Side-chain requirements of a nanobody directed at a DUF3343 protein

A helical surface that mixes small apolar side chains with glutamines and charged residues poses a twofold chemical problem: a binder must cover the apolar patches closely without leaving nearby polar groups buried and unpaired. The DUF3343 domain-containing protein from Sporomusaceae presented such a surface to a 120-residue nanobody. The structures and binding effects described here, however plausible, were computed and not measured.

Target sequence: MPYWVITFPSVYQAYRAEKLLLQAGLPGKLIAVPRQLSGSCEGLALRLESEETARQAVECLKQAGVPLLKEAFSIAK

Starting nanobody: QVQLQESGGGLVQPGGSLRLSCAASGSISNIILMGWYRQTPGNQRELVATILSSGITIYADSLKGRFTISRENAENTVYLQMNSLKPEDTAIYYCKYLLLLSPGVLVSYWGQGTQVTVSS

The predicted pose of the binder on its target:
């Protein structure tokens, strides 16, 4: 099953996003940025399990002014 | 400052319904979300439902569609319609507003809580 990933310009912004989404009832799991997007494990991304929750999360983060690098996109597993 | 006042709690029989209200007063701007949480003795507050400023609603899975969150834009009021109440729904219910005060600055405001008791 695919999962969806949101990426951020910094680790700080990823932590902000996680905290905000928890408050909204859309908890994402922080993961290392998948290798498909980067050759390094330095960054953090948020994993979401459905397209609907990922879309809702992107809307919530945008409304709160959390900068995103890449909006939610699927990663095949 | 923002002040939140819950109302609508009380004692109800199993299978009954209650409608909680949470009115916000004070300097209210840039609401990101409004929501309801509940707490039983000895446990942490758990999310019941949130409604985003966009109108998107999100519910805890355990509630199985028995509760509906809604808002009244003109009055800065959020509601929780609770149907088919069960003894396990007995808790103190708190409303929460999350506001964006300035870029990157979010602040949460909580109500004082309203008791809901479902007697079996």
């Amino acid at each position: 099953m695919p999962y969806w990933v949101i990426t951020f310009p910094s680790v700080y912004q990823a932590y902000r996003a996680e905290k905000l989404l928890l408050q909204a009832g859309l908890p994402g799991k922080l993961i290392a940025v998948p290798r498909q997007l980067s050759g390094s494990c330095e960054g953090l991304a948020l994993r979401l399990e459905s397209e609907e929750t990922a879309r809702q999360a992107v809307e919530c983060l945008k409304q709160a002014g959390v900068p995103l690098l890449k909006e939610a996109f699927s990663i095949a597993k | 400052q923002v002040q939140l006042q819950e109302s609508g709690g009380g004692l109800v029989q199993p299978g009954g319904s209650l409608r909680l209200s949470c009115a916000a007063s004070g300097s209210i701007s840039n609401i990101i979300l409004m929501g309801w949480y509940r707490q039983t003795p000895g446990n942490q507050r758990e999310l019941v439902a949130t409604i985003l400023s966009s109108g998107i609603t999100i519910y805890a899975d355990s509630l199985k569609g028995r509760f509906t969150i809604s808002r009244e834009n003109a009055e800065n009021t959020v509601y929780l319609q609770m149907n088919s109440l069960k003894p396990e729904d007995t808790a103190i219910y708190y409303c929460k507003y999350l506001l964006l005060l300035s870029p990157g600055v979010l602040v949460s405001y909580w109500g004082q809580g309203t008791q809901v008791t479902v007697s079996s």

Residues are numbered sequentially along each chain, not by an antibody scheme. The site comprised the target's helical stretches around Gln23 and Ala24 and from Gln56 to Ala64, with the loop residues Gly25 and Leu26. Each design introduced substitutions into the best binder so far, termed the incumbent, and was compared with it.

Design 1. In L33F+L52I+S54Y, the binder's Leu33 (CDR1) had rested on target Ala24, while in CDR2 Leu52 had rested on Cys60 and Ser54 had grazed Gln63. The complex was predicted to be about as tight as the incumbent's, and the substitutions were not kept. Phe33 lay against target Gln23 and Ala24, Ile52 still met Cys60, and Tyr54 reached Glu59 and Gln63. Broader contact thus brought no evident net benefit.

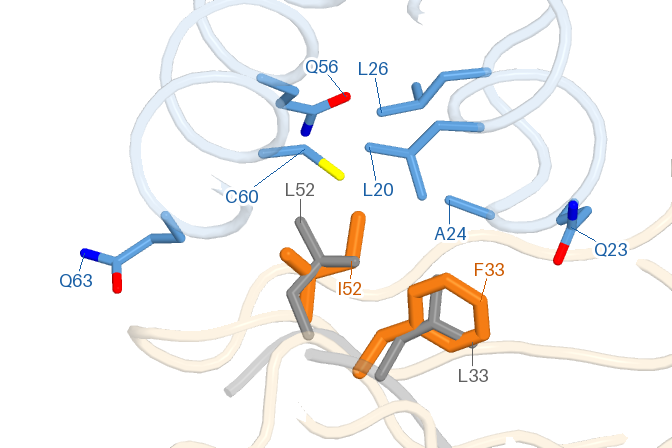
L33F and L52I near target Gln23, Ala24 and Cys60, with old side chains in gray, new ones in orange and target residues in blue. The close-ups each come from a single predicted structure, whose polar contacts are dashed; a bond that most other predictions lack is treated as absent in the text.

Design 2. T50I replaced a CDR2 threonine that lay against target Ala24 and hydrogen-bonded to its backbone. Predicted affinity slipped, and the incumbent stood. The variant could not be placed reliably on the target. Isoleucine is β-branched like threonine but is larger and has no hydroxyl, so losing the hydrogen bond was a likely cause.

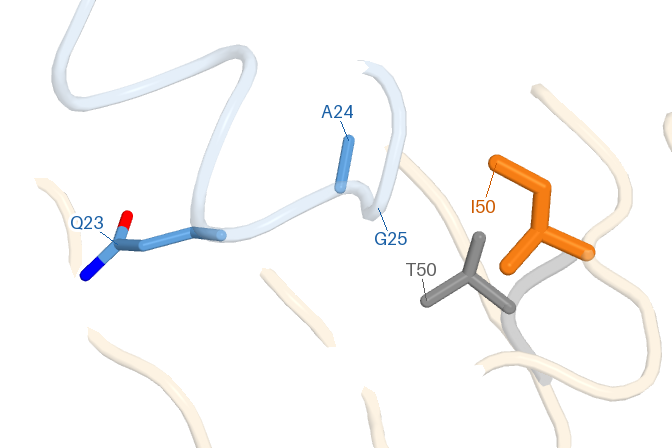
T50I beside target Gln23, Ala24 and Gly25.

Design 3. I56H altered a CDR2 residue that had packed against target Gln56 and Glu59. The computed verdict was essentially no change, and the binder retained Ile56. Histidine kept only the contact with Gln56, which also gained a hydrogen bond from binder Ser54. This polar part of the site apparently did not require an aliphatic partner.

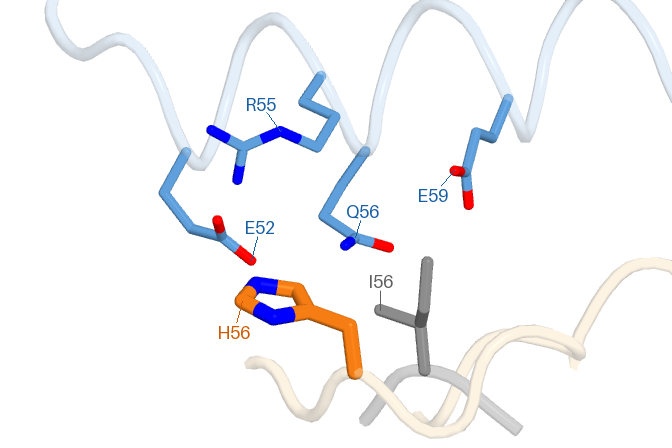
I56H with target Gln56 and Glu59.

Design 4. T50W put an indole in place of the threonine bonded to the backbone of target Ala24. This form was predicted to grip the target far less tightly and was discarded. No dependable binding geometry emerged. Tryptophan both removed the hydroxyl and, probably, demanded more room than this close approach allowed.

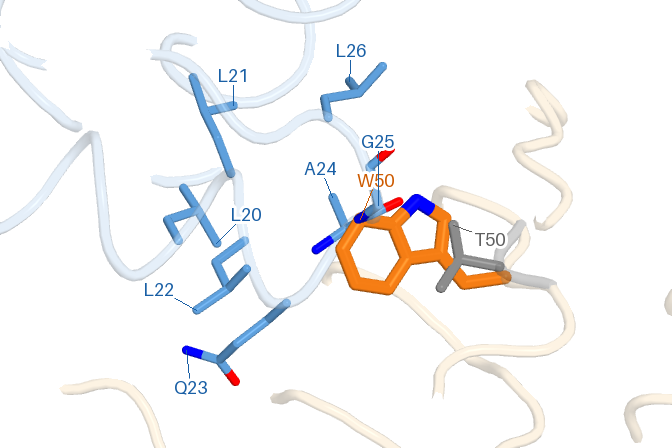
T50W, overlaid on the incumbent's pose, near target Gln23, Ala24 and Gly25.

Design 5. I56R+I58Y+K96L changed the binder's Ile56, which touched target Gln56 and Glu59; Ile58 (CDR2), which covered Gly25 and Leu26; and Lys96 (CDR3), which hydrogen-bonded to Gln23. The modelled complex was less tight, so the incumbent remained. The binding mode was uncertain. Leucine could not supply the lysine's hydrogen bond, but the two bulkier CDR2 residues may equally have been responsible.

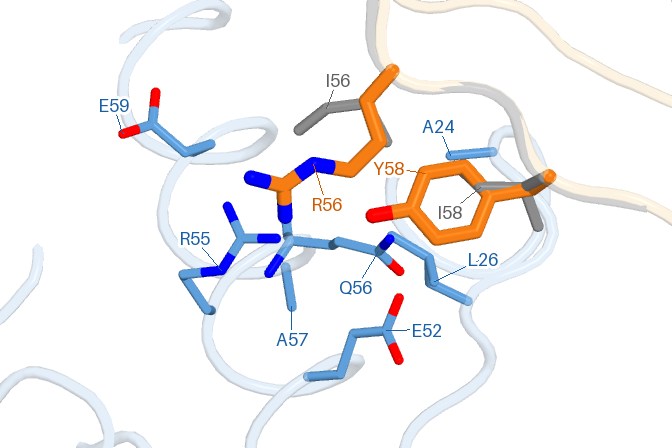
I56R and I58Y, overlaid on the incumbent's pose, near target Leu26, Gln56 and Glu59.

Design 6. L33M+L52I+S53D replaced the binder leucines lying on target Ala24 and Cys60, together with the CDR2 serine hydrogen-bonded to Gln63. Expected affinity fell, and the set was dropped. No trustworthy structure was obtained. Ile52 had been tolerated in design 1, which cast some suspicion on the flexible methionine or the new negative charge, although neither was tested alone.

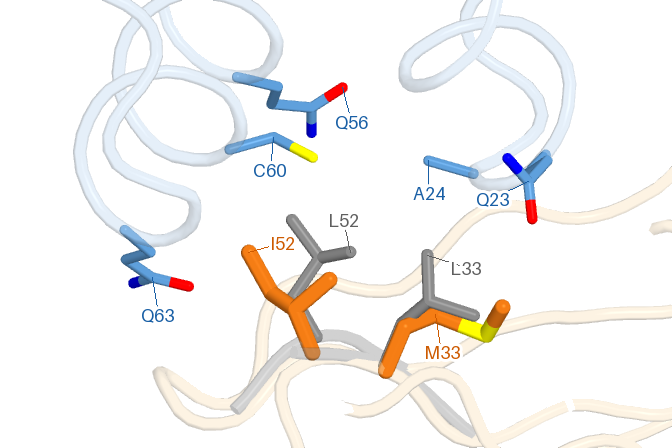
L33M and L52I, overlaid on the incumbent's pose, near target Ala24 and Cys60.

Design 7. In L52S+S54N+L98M, binder Leu52 had packed against target Cys60, whereas Ser54 only brushed Gln63 and Leu98 (CDR3) only brushed Leu20 and Gln23. The prediction was a loss of binding, leaving the incumbent in place. The variant's position was unresolved. Removing the apolar cover over Cys60 was one plausible cause among the three changes.

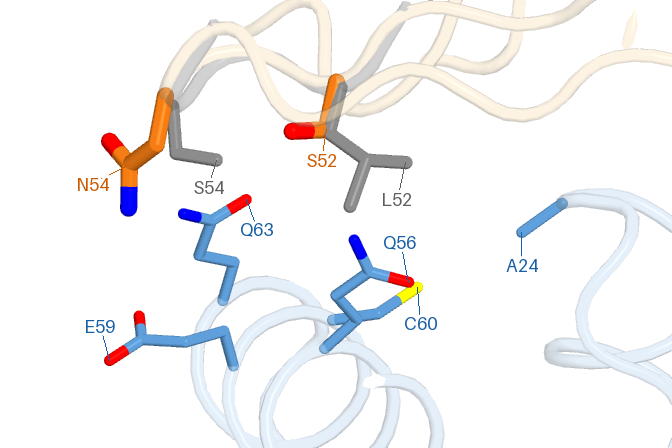
L52S and S54N, overlaid on the incumbent's pose, near target Cys60 and Gln63.

Design 8. L101G removed a CDR3 side chain that had no persistent contact with the target. This form was predicted to hold on about as tightly and was not adopted. Glycine made no lasting contact either, suggesting that the position lay outside the working interface.

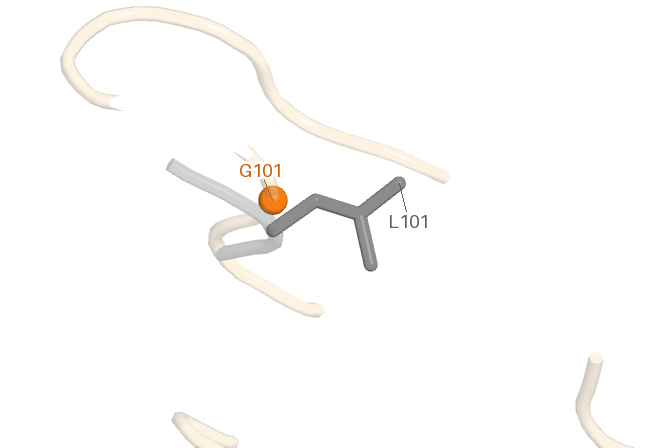
L101G, with no target residue close enough to be drawn.

Design 9. S53G deleted the binder hydroxyl that hydrogen-bonded to target Gln63. The complex was computed to be roughly as tight as before, and Ser53 stayed. Glycine scarcely reached Gln63. The bond therefore seemed dispensable, perhaps because water can satisfy an exposed glutamine equally well.

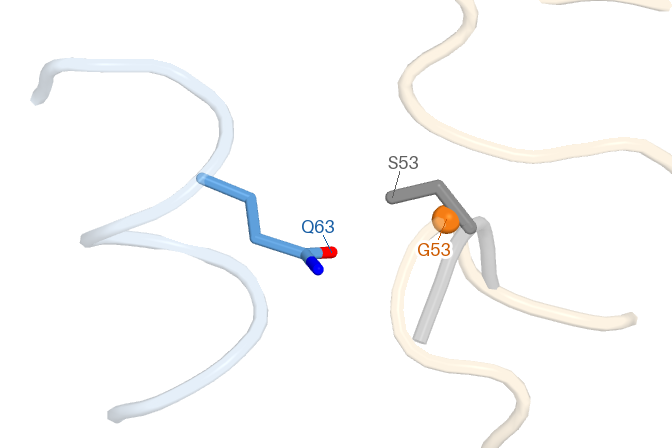
S53G next to target Gln63.

Design 10. L33K+I58V+L106V altered three apolar binder residues: Leu33 on target Ala24, Ile58 on Gly25 and Leu26, and Leu106 (CDR3) on Ala64. Modelled affinity declined, and none was carried forward. The complex could not be modelled with confidence. A charge placed against alanine and the shortening of two packing side chains were both possible liabilities.

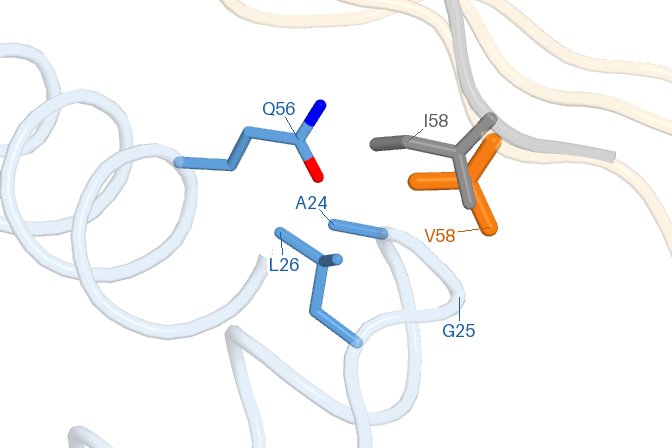
I58V, overlaid on the incumbent's pose, near target Gly25 and Leu26.

Design 11. I58W enlarged the binder residue lying over target Gly25 and Leu26. The computed result was a loss, and isoleucine was retained. The variant found no well-defined placement. A rigid indole may have been too large to sit against this loop without displacing its neighbors.

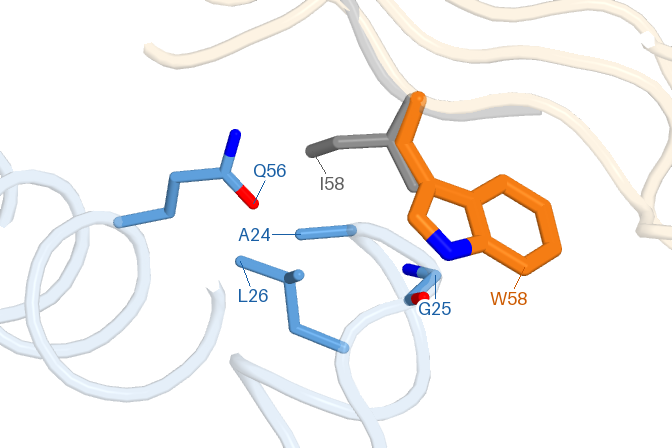
I58W, overlaid on the incumbent's pose, near target Ala24, Gly25 and Leu26.

Design 12. S54Y alone replaced the binder serine that skimmed target Gln63. This form was predicted to grip less tightly and was set aside. Its geometry was too uncertain to explain the result. The same tyrosine had been accommodated in design 1, so its effect apparently depended on the accompanying residues at binder positions 33 and 52.

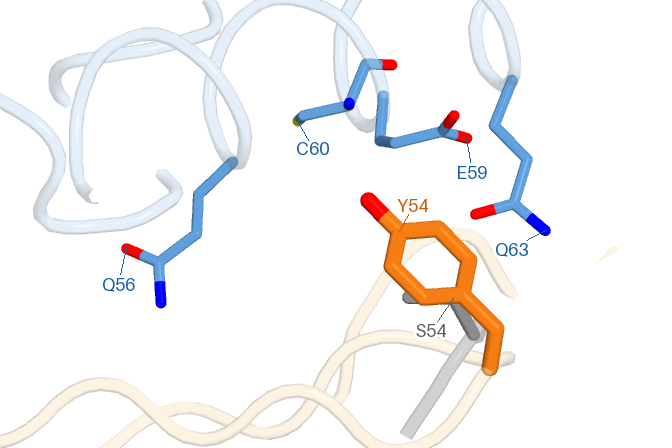
S54Y near target Glu59 and Gln63.

Design 13. In I31V+L33Y+I56S, binder Ile31 (CDR1) had made no stable contact, Leu33 had lain on target Ala24, and Ile56 on Gln56 and Glu59. The complex was predicted to be tighter, and this design became the incumbent. Val31 still lacked a steady partner, but Tyr33 spanned target Ala24 and Cys60. Ser56 and the backbone of binder Thr57 hydrogen-bonded to target Gln56, while Leu52 gained packing against Gln56 and Glu59. A small polar residue may have let CDR2 settle closer as the ring bridged the helices, although no substitution could be credited individually.

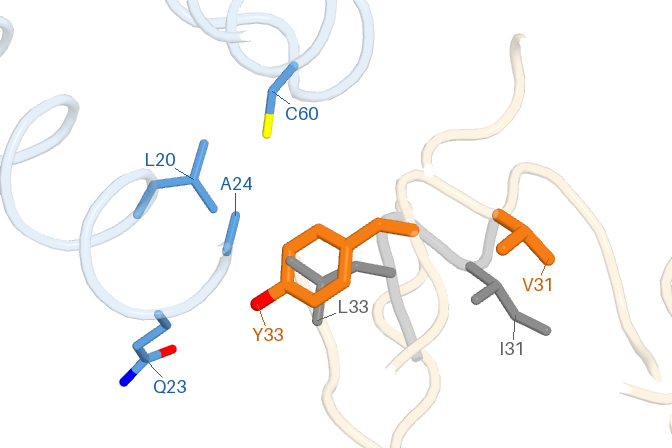
I31V and L33Y, with target Ala24 and Cys60.

Design 14. L106W enlarged the CDR3 residue that had touched target Ala64. Predicted affinity climbed, and the variant succeeded as incumbent. Trp106 packed against target Arg16, Leu20, Ala64 and Val66, and the backbone of binder Gly104 gained a hydrogen bond to Arg16. The indole probably covered a largely apolar patch that leucine had been too small to span.

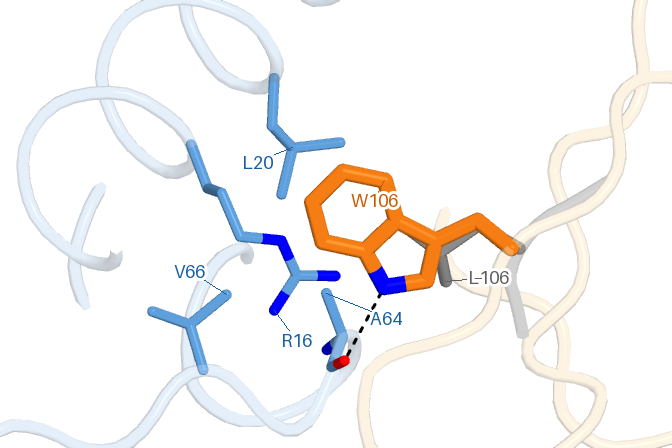
L106W among target Arg16, Leu20, Ala64 and Val66.

Design 15. Y33R replaced the binder ring lying across target Ala24 and Cys60. The prediction was a large loss, and Tyr33 was kept. Arginine touched target Leu26 and hydrogen-bonded to Gln56 and the Ala24 backbone, but the binder shifted. Its Thr50 traded the Ala24 backbone for Gln56, its framework Tyr37 lost a bond to the Gln23 backbone, and its Ile32 left Ala64. Satisfying the charged group seemed to come at the expense of the original anchors.

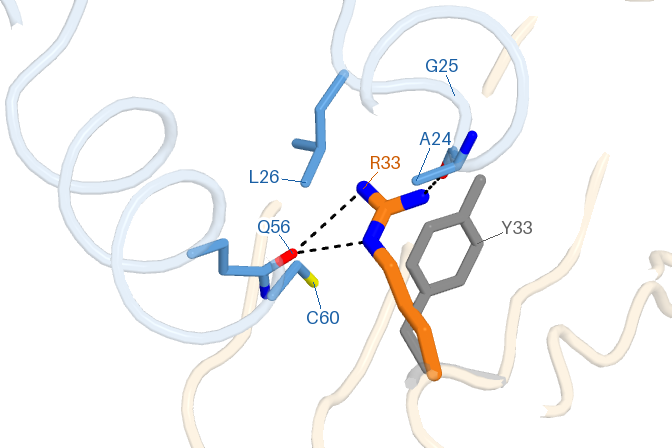
Y33R near target Ala24, Leu26 and Gln56, with the earlier binder overlaid on the new pose.

Design 16. L52K introduced a charge where the binder's leucine had packed against target Gln56 and Glu59. This form was expected to grip far less tightly and was rejected. No credible arrangement was found. Although target Glu59 offered an opposite charge, the position probably needed compact apolar packing, and partly burying an ammonium group would be costly.

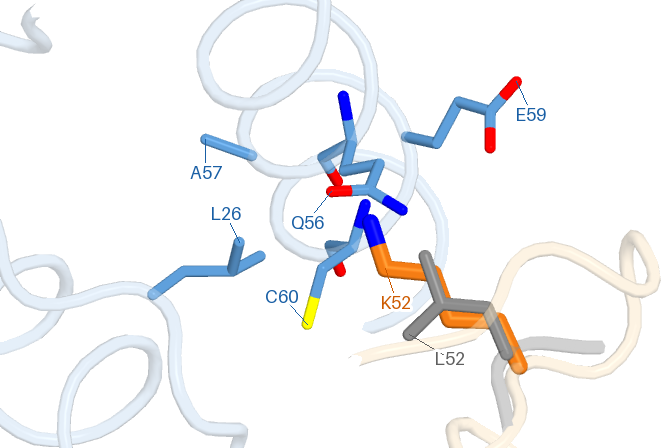
L52K, overlaid on the incumbent's pose, near target Gln56, Glu59 and Cys60.

Design 17. G104D added a carboxylate to the CDR3 residue whose backbone hydrogen-bonded to target Arg16. The modelled complex was tighter, and the design became the incumbent. Asp104 made only glancing contact with Arg16, while binder Ser53 gained packing against target Gln63. The contacts did not explain the improvement well; longer-range attraction to the arginine or a stiffer loop may have contributed.

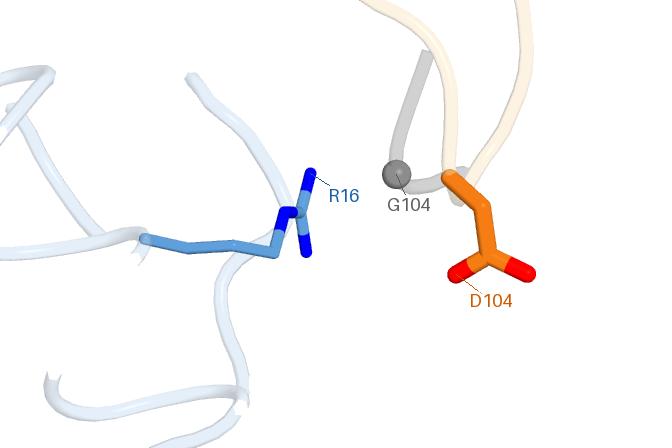
G104D beside target Arg16.

Design 18. In I32F+T50S+I58Y, binder Ile32 (CDR1) had packed against target Gln63 and Ala64, Thr50 had touched and hydrogen-bonded to Ala24, and Ile58 had covered Gly25, Leu26 and Gln56. Computed affinity dropped sharply, and the incumbent stood. In a shifted pose, Phe32 additionally reached target Cys60, Tyr58 exchanged Gly25 for Glu52, and Ser50 lost steady contact. Binder Tyr33 now bonded to the Ala24 backbone, but Tyr37 lost its bond to the Gln23 backbone. The added rings may have displaced the binder, or serine may have been an inadequate anchor despite its hydroxyl.

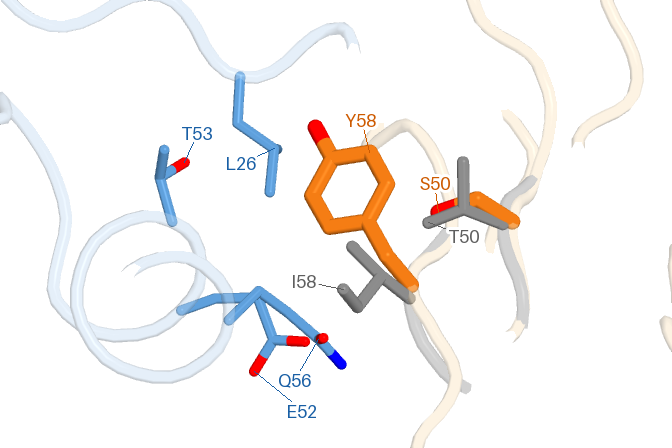
T50S and I58Y near target Leu26, Glu52 and Gln56, with the earlier binder overlaid on the new pose.

The best binder overall was design 17, which carried I31V+L33Y+I56S+G104D+L106W. It had a confidently modelled interface and was predicted to bind far better than the starting nanobody.

Final sequence: QVQLQESGGGLVQPGGSLRLSCAASGSISNVIYMGWYRQTPGNQRELVATILSSGSTIYADSLKGRFTISRENAENTVYLQMNSLKPEDTAIYYCKYLLLLSPDVWVSYWGQGTQVTVSS

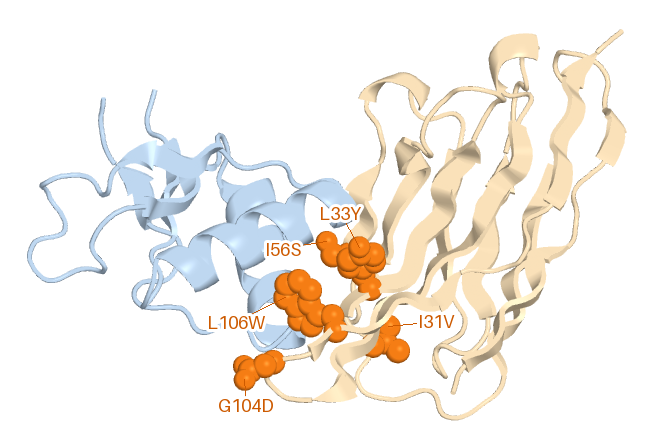
The final complex, with the target in pale blue, the binder in pale orange and side chains that differ from the start as orange spheres.

The predictions favored a binder anchored to the target backbone, through Tyr37 at Gln23 and Thr50 at Ala24, with Lys96 also bonding to Gln23. Around these anchors they favored uncharged packing residues: an aromatic at position 33 over target Ala24, Leu52 against Gln56 and Cys60, Ile58 over Gly25 and Leu26, and Ile32 and Leu100 at Ala64. Extra bulk paid most clearly at position 106, where tryptophan covered the patch between target Arg16, Leu20, Ala64 and Val66. Aspartate was preferred to glycine at 104, and serine at 56 suited target Gln56, though it was tested only in combination. The side chains at binder positions 53 and 101 appeared to matter little. The predictions argued against replacing Thr50, placing a positive charge at 33 or 52, putting a large aromatic at 58, or adding tyrosine at 54 on its own.